A nanobody against a Zoogloeaceae phosphate ABC transporter substrate-binding protein

The chemical problem at this site was to cover a nonpolar surface while satisfying the polar groups around it. The target, a phosphate ABC transporter substrate-binding protein from Zoogloeaceae, presented isoleucine, leucine and tryptophan side chains alongside loops bearing proline, arginine and exposed backbone. All structures and outcomes described here were computed from a structural model, so they are plausible predictions that no measurement has verified.

The target sequence was: MAIHIVTAEQGHLRQLQRDEAELLFLGRRTTAADGTPVILIDLPAGPIRDRFYLLLTGKNPQQTRAYWSRQVFTGRARPPLEAHSIEQAIEWLLQTPGTVAYLPASNGDARLRVLMRLQ

The starting nanobody was: QVQLQQSGGGLVQAGGSLRLSCAASGRTFSRYNMGWFRQAPGKEREFVGGIRSSDGSTTYADSVRGRFTISRDDAKATVYLQMNSLKPEDTAVYYCATIPKFVTDLSFPYAHIWGQGTQVTVSS

Structure prediction before any mutation:
Amino acid sequence: MAIHIVTAEQGHLRQLQRDEAELLFLGRRTTAADGTPVILIDLPAGPIRDRFYLLLTGKNPQQTRAYWSRQVFTGRARPPLEAHSIEQAIEWLLQTPGTVAYLPASNGDARLRVLMRLQ
Amino acid sequence: QVQLQQSGGGLVQAGGSLRLSCAASGRTFSRYNMGWFRQAPGKEREFVGGIRSSDGSTTYADSVRGRFTISRDDAKATVYLQMNSLKPEDTAVYYCATIPKFVTDLSFPYAHIWGQGTQVTVSS
């Protein structure tokens, strides 16, 4: 299952490098390399989210939970805002430029721009 | 893209009052919820309060509830933080920020665009 990192087509952010995406989704940065502020969207807990974090960060679900527990406890970062569904994530992406999410490649939408592909 | 310009900070004695302003430019103010945050020296940035664009309802951190009031003026695209009964513990750099409309719990904010910050110093 291929996963794409996406934003709204009319958004300013054009692409992301892998290292850049990893830092963003681990809460180590809040802006893209070009200075663009980024708000991240998570999908609901499940196979798509698990595969995304494994492919991007190398963390399994237990490691991801431990990472975020530590970040929240120390006040360093919070996890991305969780949408209730893929459909809601797309709605949020289109409503607010500057948001970024990940979707299965099969959920492609012409109103979205692919920033990065994960295989 | 919206830009936020802050004003109104300064030095004040304990028990005093200040009003901070945060003016939006470039985009419609009504598209965003707005939040106020602060960062004291050596501490992490913390939520102070927020105001919804939909109905003007507000929420506040416990530490400021009853002393601080947030209001908005859509005609001027400005949000205000009225700070009364100020304490030395309120000393911080105060920031306003946009919050996407789909964020429902303002006390857990996912701020997007930030103002430049305004120093507030409360002397004892």

Residues were numbered sequentially along each chain, without an antibody numbering scheme. At the start, the binder met the target through its third variable loop, CDR3. Its Pro100 rested on target Ile39 and Thr96, and its Phe102 sat among target Leu81, Trp92, Gln95 and Thr99. Binder Phe108, Tyr110 and His112 completed the interface. Each variant was made from, and compared with, the best design so far, called the parent.

1. The first variant carried Tyr110→Val in CDR3. The tyrosine had lain against target Leu81 and hydrogen-bonded to the backbone of target Pro79. The variant ranked worse, and the parent stayed. The model could not place it confidently, but a short side chain without a hydroxyl probably could not reach both partners.

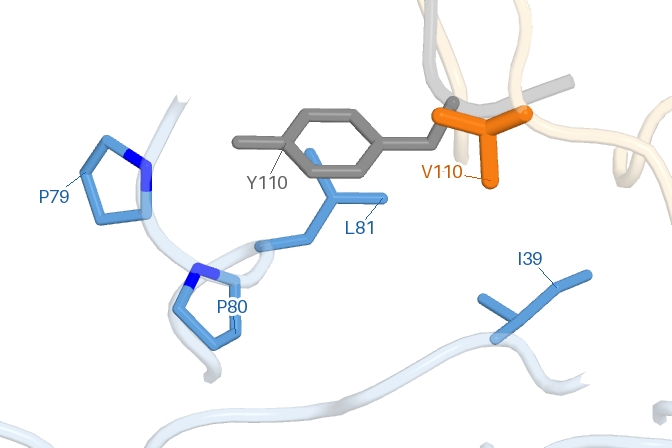
Tyr110→Val near target Ile39, Pro79, Pro80 and Leu81, with the old side chain gray, the new one orange and target residues blue. These views use one predicted model apiece and draw its polar contacts as dashes; some don't hold up in repeat predictions, and the text doesn't count them.

2. Ser53→Ala in CDR2 came together with Pro109→Tyr in CDR3. Neither old residue had made steady contact with the target. This variant ranked better and became the parent. Ala53 made no steady contact either, whereas Tyr109 lay against target Arg78 and hydrogen-bonded to the backbone of target Gly75. Arg78 also gained a salt bridge with binder Asp105 and a hydrogen bond with binder Ser107, while losing contact with binder Phe108. This network plausibly explained the gain, although the two mutations were not tested separately.

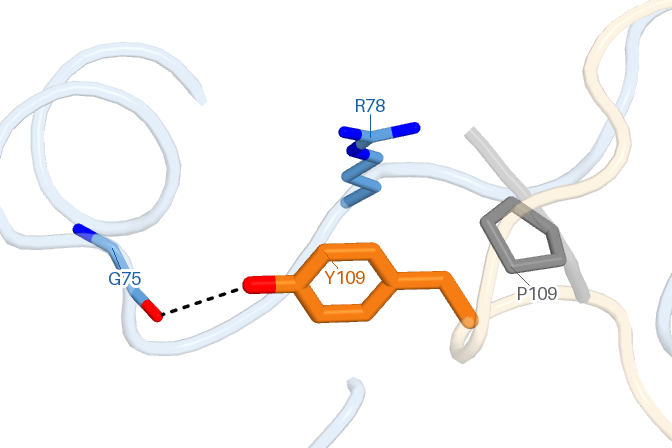
Pro109→Tyr near target Gly75 and Arg78, with the old binder laid onto the new pose.

3. Tyr109→Phe removed the hydroxyl from the residue that had touched target Arg78 and the Gly75 backbone. The mutation was predicted to weaken binding and was dropped. No reliable structure emerged, but since the ring remained, the result suggested that the hydroxyl's hydrogen bond mattered.

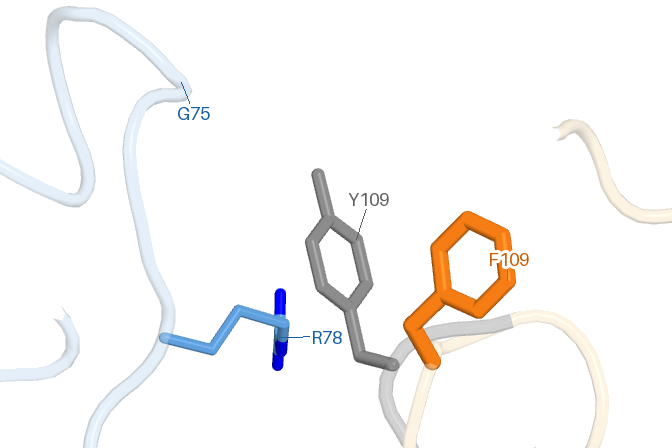
Tyr109→Phe beside target Gly75 and Arg78.

4. Tyr110→Ser was paired with His112→Lys in CDR3. In this parent, the tyrosine had touched target Leu81, while the histidine had nestled against target Pro37, Ile39 and Gly98 and hydrogen-bonded to the Pro37 backbone. The variant ranked far lower and was discarded. Its placement was uncertain. Trading two rings for a small polar group and a flexible charge probably cost packing, though neither mutation could be singled out.

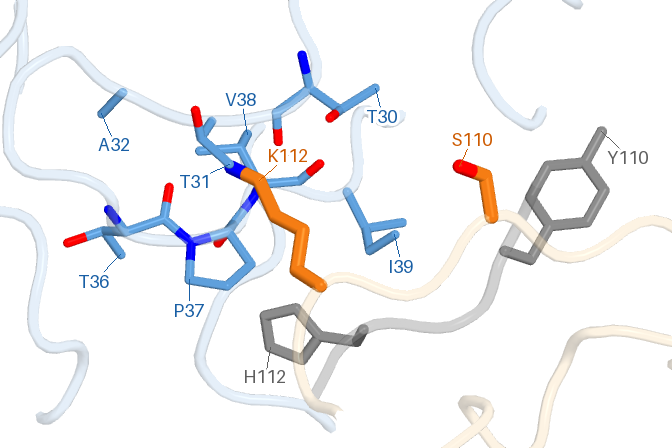
Tyr110→Ser and His112→Lys near target Pro37, Val38 and Ile39, with the variant laid onto the parent's pose.

5. Phe102→His and Ser107→Thr changed two other CDR3 positions. The phenylalanine had sat among target Leu81, Trp92 and Thr99, and the serine had hydrogen-bonded to target Arg78. A much weaker binder was expected, so the parent stood. The new contacts could not be established. A polar ring may have suited the hydrophobic patch poorly, and threonine's extra methyl may also have interfered.

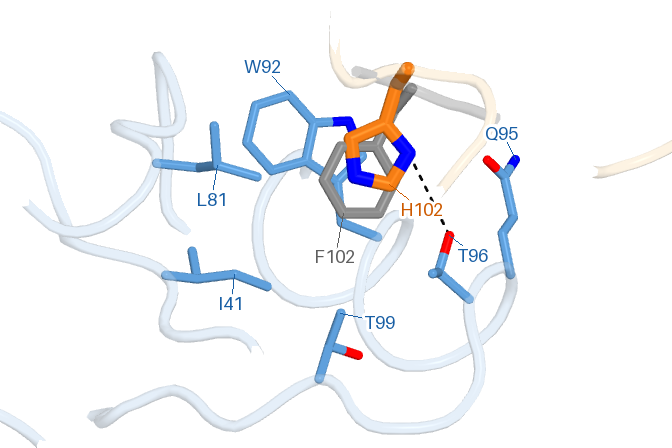
Phe102→His among target Ile41, Leu81, Trp92 and Thr99.

6. Tyr110→Ala left a methyl group where the ring had met target Leu81. It ranked lower and was not kept. The model gave no dependable arrangement, but as with valine, the likely cost was reduced coverage of that leucine.

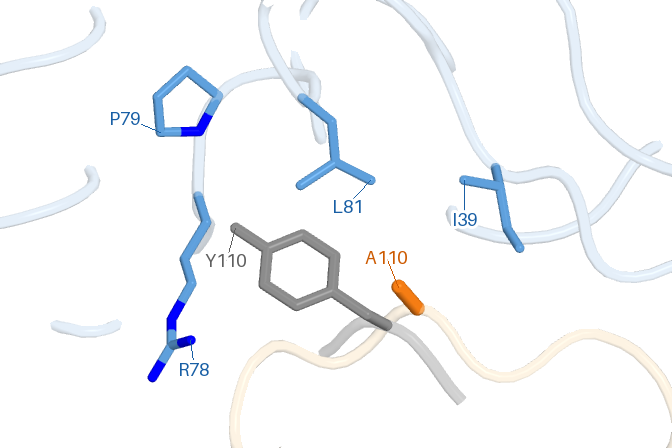
Tyr110→Ala near target Ile39, Arg78, Pro79 and Leu81.

7. Tyr110→Gln replaced the same ring on target Leu81 with a flexible amide. Weaker binding was predicted, and the tyrosine stayed. Although the geometry remained unresolved, length and hydrogen-bonding ability apparently could not substitute for a broad aromatic face.

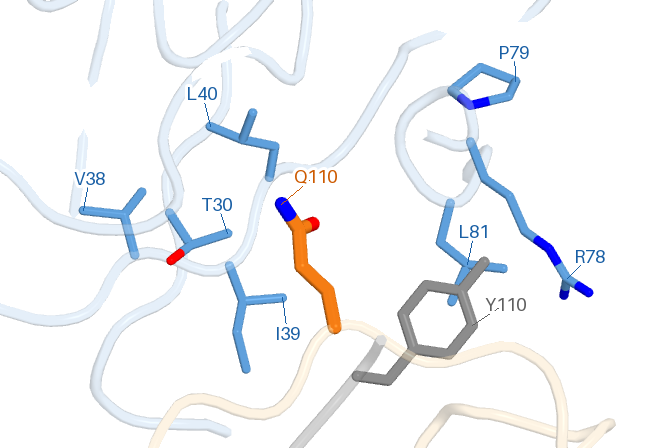
Tyr110→Gln with target Ile39, Arg78, Pro79 and Leu81.

8. Pro100→Leu altered the CDR3 residue that had rested on target Ile39 and Thr96. This variant ranked far worse and was set aside. It could not be positioned with confidence. Because leucine is also nonpolar, the loss pointed to proline's compact shape or its restraint of the loop backbone.

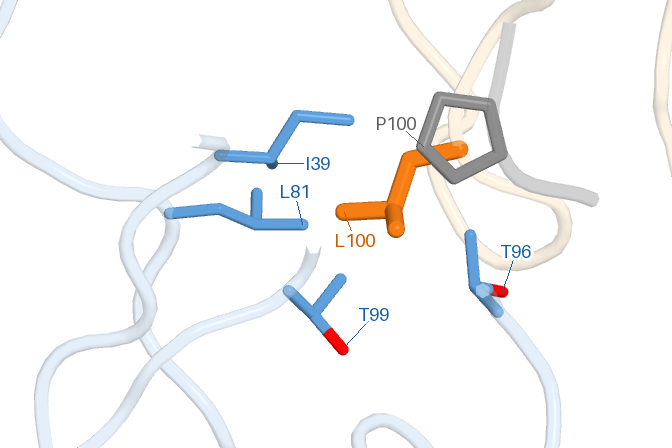
Pro100→Leu near target Ile39, Leu81, Thr96 and Thr99.

9. His112→Val replaced the residue that had touched target Pro37, Ile39 and Gly98 and hydrogen-bonded to the Pro37 backbone. The result was expected to be a weaker binder, and the histidine was retained. No trustworthy structure was obtained, but valine, like lysine earlier, probably lacked the combination of flat shape and polarity that suited this spot.

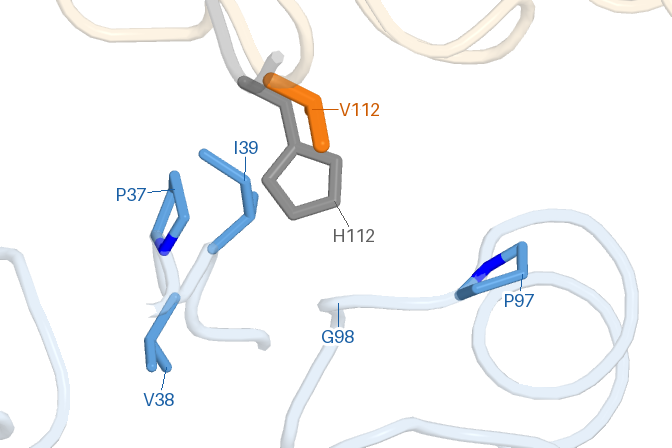
His112→Val near target Pro37, Val38, Ile39 and Gly98.

10. Asp105→Gly removed the CDR3 carboxylate that had formed a salt bridge with target Arg78. The variant ranked below the parent and was dropped. Its contacts were uncertain. Losing the charge pair was one likely cost, and glycine may also have loosened the loop.

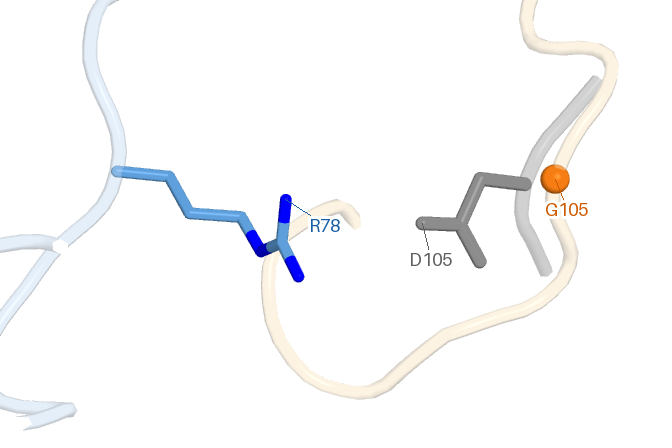
Asp105→Gly beside target Arg78.

11. Val103→Ile added one carbon to a CDR3 side chain that had leaned on target Leu81. This was predicted to weaken binding, so the valine remained. The model did not settle on a complex. With binder Phe102 and Tyr110 sharing the same leucine, there may have been little room for more bulk.

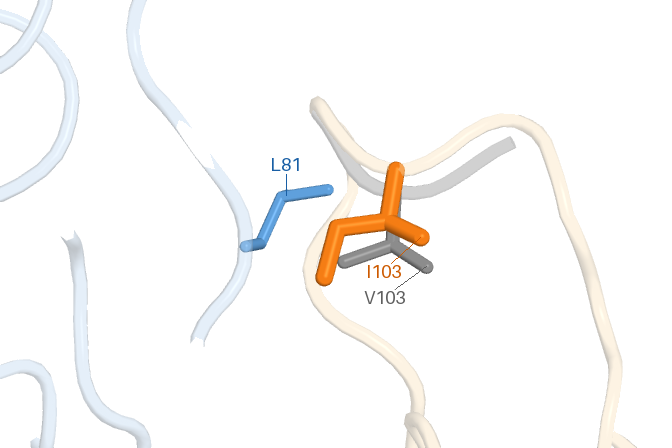
Val103→Ile beside target Leu81.

12. Ile113→His changed a residue at the end of CDR3 that had only grazed target Pro37. The variant ranked higher and became the parent. The histidine likewise only brushed Pro37, and the hydrogen bond from binder Ser107 to target Arg78 disappeared. The contacts did not explain the improvement.

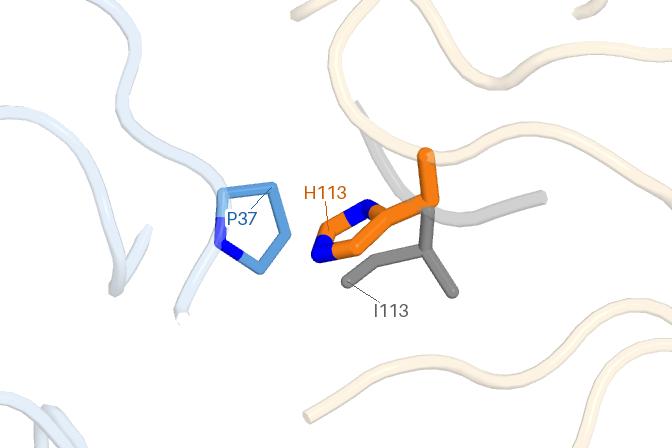
Ile113→His near target Pro37.

13. Arg31→Ile removed a positive charge from CDR1, where the arginine had made marginal contact with target Gln95 and Pro97. The mutation was predicted to strengthen binding and was carried forward. Isoleucine touched the same residues just as lightly, so the contacts offered no clear reason. A smaller, uncharged side chain may simply have been easier to accommodate at this edge.

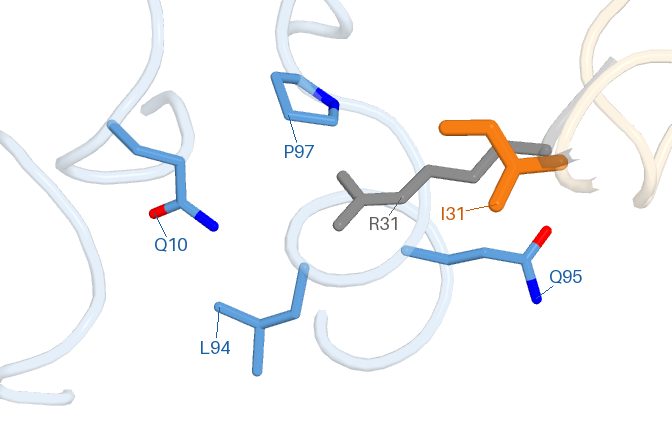
Arg31→Ile near target Gln10, Leu94, Gln95 and Pro97.

14. Tyr109→Val replaced a residue that by then lay against target Ala77 and Arg78 and still hydrogen-bonded to the Gly75 backbone. The variant was expected to be a far weaker binder and was discarded. No reliable placement was found. Phenylalanine had lacked only the hydroxyl, whereas valine also lacked the ring, suggesting that both contributed, although the two variants had different parents.

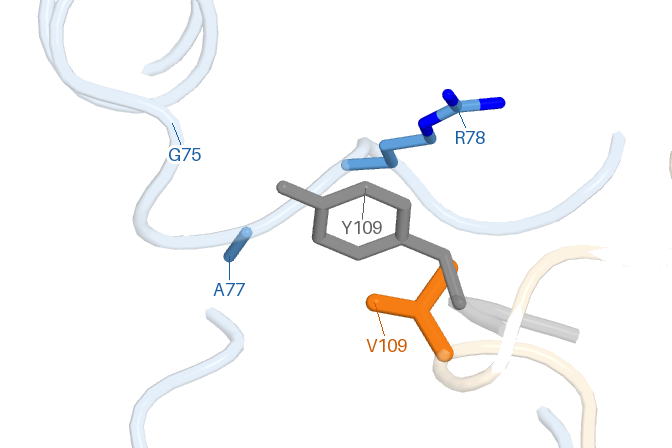
Tyr109→Val near target Gly75, Ala77 and Arg78.

15. Phe102→Gly removed the side chain that had sat among target Leu81, Trp92 and Thr99. It ranked far lower, leaving the parent in place. The bound arrangement was uncertain, but this single mutation isolated the importance of the position. Glycine probably left the hydrophobic patch uncovered and made the loop more flexible.

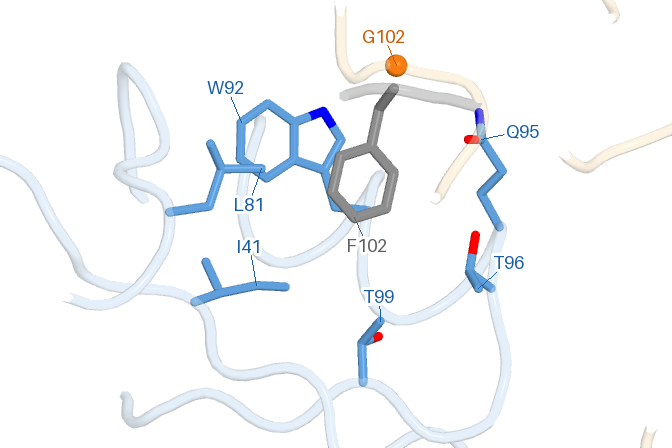
Phe102→Gly near target Ile41, Leu81, Trp92 and Thr99, with the variant laid onto the parent's pose.

16. Ile99→Gln and Ala111→Ile came together in CDR3. The old isoleucine had made no steady target contact, and the alanine had only skimmed target Ile39. The pair ranked better, and both entered the parent. The new residues engaged the target no more than the old ones, but other contacts shifted. Binder Ile31 reached target Thr96, binder Tyr110 reached target Pro80, and binder Tyr109 moved its hydrogen bond from the backbone of target Gly75 to that of Arg78. Either mutation, or both, may have adjusted how the loops sat.

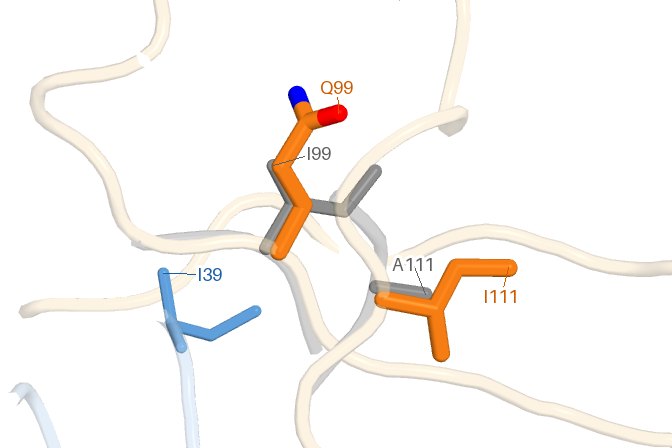
Ile99→Gln and Ala111→Ile, shown with target Ile39.

17. Ile31→Tyr in CDR1 was combined with Phe102→Trp in CDR3. The isoleucine had touched target Gln95 and Thr96, and the phenylalanine target Leu81, Trp92 and Thr99. This variant ranked worse and was not kept. Trp102 retained those partners, added target Ile39 and Ile41, and hydrogen-bonded to target Thr96. However, Tyr31 touched only Gln95, and binder Tyr109 lost both its contact with target Ala77 and its hydrogen bond to the Arg78 backbone. The extra bulk at either position may have shifted the binder, outweighing the local gains.

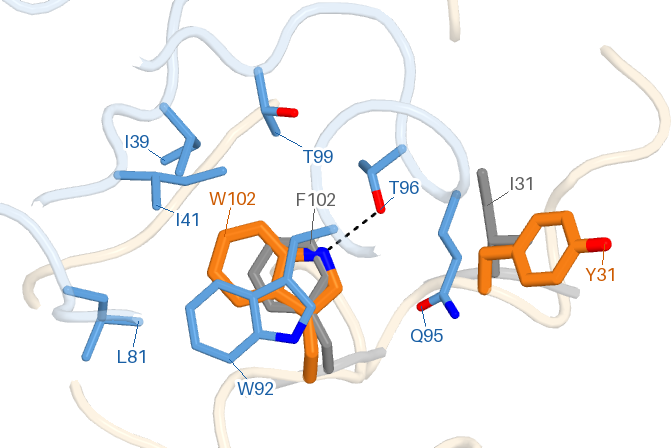
Ile31→Tyr and Phe102→Trp with target Ile39, Ile41, Leu81, Trp92, Gln95 and Thr96.

18. Phe108→Trp enlarged a CDR3 ring that had no steady target contact in the parent. A stronger binder was predicted, and the mutation was kept. The tryptophan made no steady contact either, but binder Ser107 regained its hydrogen bond to target Arg78. The benefit was probably indirect, perhaps through support of this stretch of the loop.

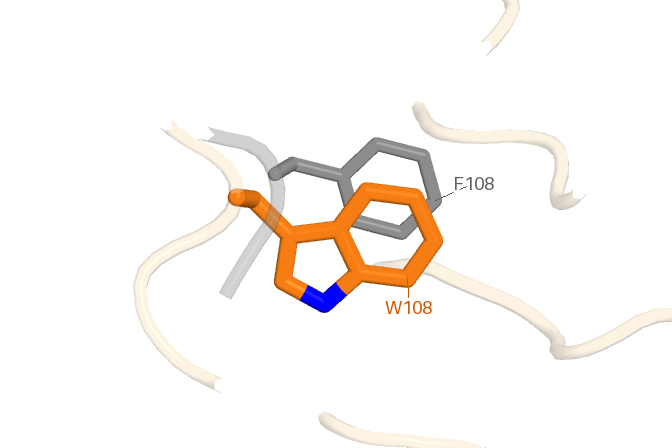
Phe108→Trp, with no target residue close enough to be drawn.

That last variant was the best overall. It ranked far better than the start, and its interface was predicted with confidence. It carried Arg31→Ile, Ser53→Ala, Ile99→Gln, Phe108→Trp, Pro109→Tyr, Ala111→Ile and Ile113→His.

Its sequence was: QVQLQQSGGGLVQAGGSLRLSCAASGRTFSIYNMGWFRQAPGKEREFVGGIRASDGSTTYADSVRGRFTISRDDAKATVYLQMNSLKPEDTAVYYCATQPKFVTDLSWYYIHHWGQGTQVTVSS

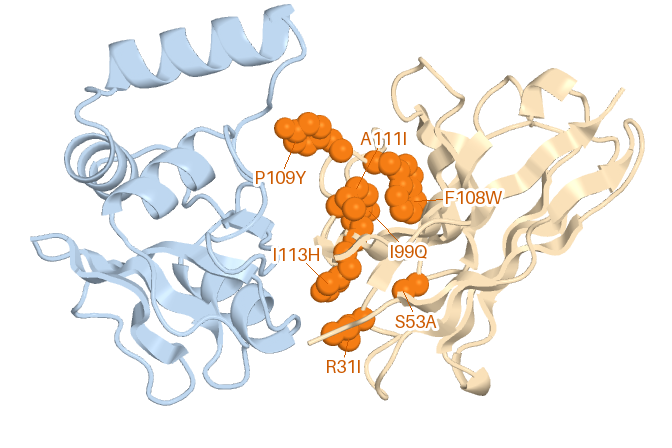
The whole final complex, with the target pale blue, the binder pale orange and the side chains that differ from the start as orange spheres.

So what did this target want from a binder? The predictions favored a closely fitted nonpolar center in CDR3: a compact, rigid Pro100 against target Ile39 and Thr96, an aromatic Phe102 among target Leu81, Trp92 and Thr99, and a small Val103 on target Leu81.

Around that center, they favored rings that could both pack and hydrogen-bond to the target's backbone. In the final design, binder Tyr109 did so at target Arg78, binder Tyr110 along target Pro79 to Leu81, and binder His112 at target Pro37. Polar partners for target Arg78 also appeared useful. Binder Ser107 supplied one, and aspartate was preferred to glycine at binder position 105, although its salt bridge was not among the final contacts. At the rim, binder Ile31 and Tyr32 met target Thr96, and the framework's Gln1 met target His12.

The predictions argued against stripping the contact rings, removing the Tyr109 hydroxyl, or assuming that more bulk in the center would help. Every variant that ranked higher had changed only positions with little or no target contact, so the favored approach was to preserve the central contacts and vary the residues around them.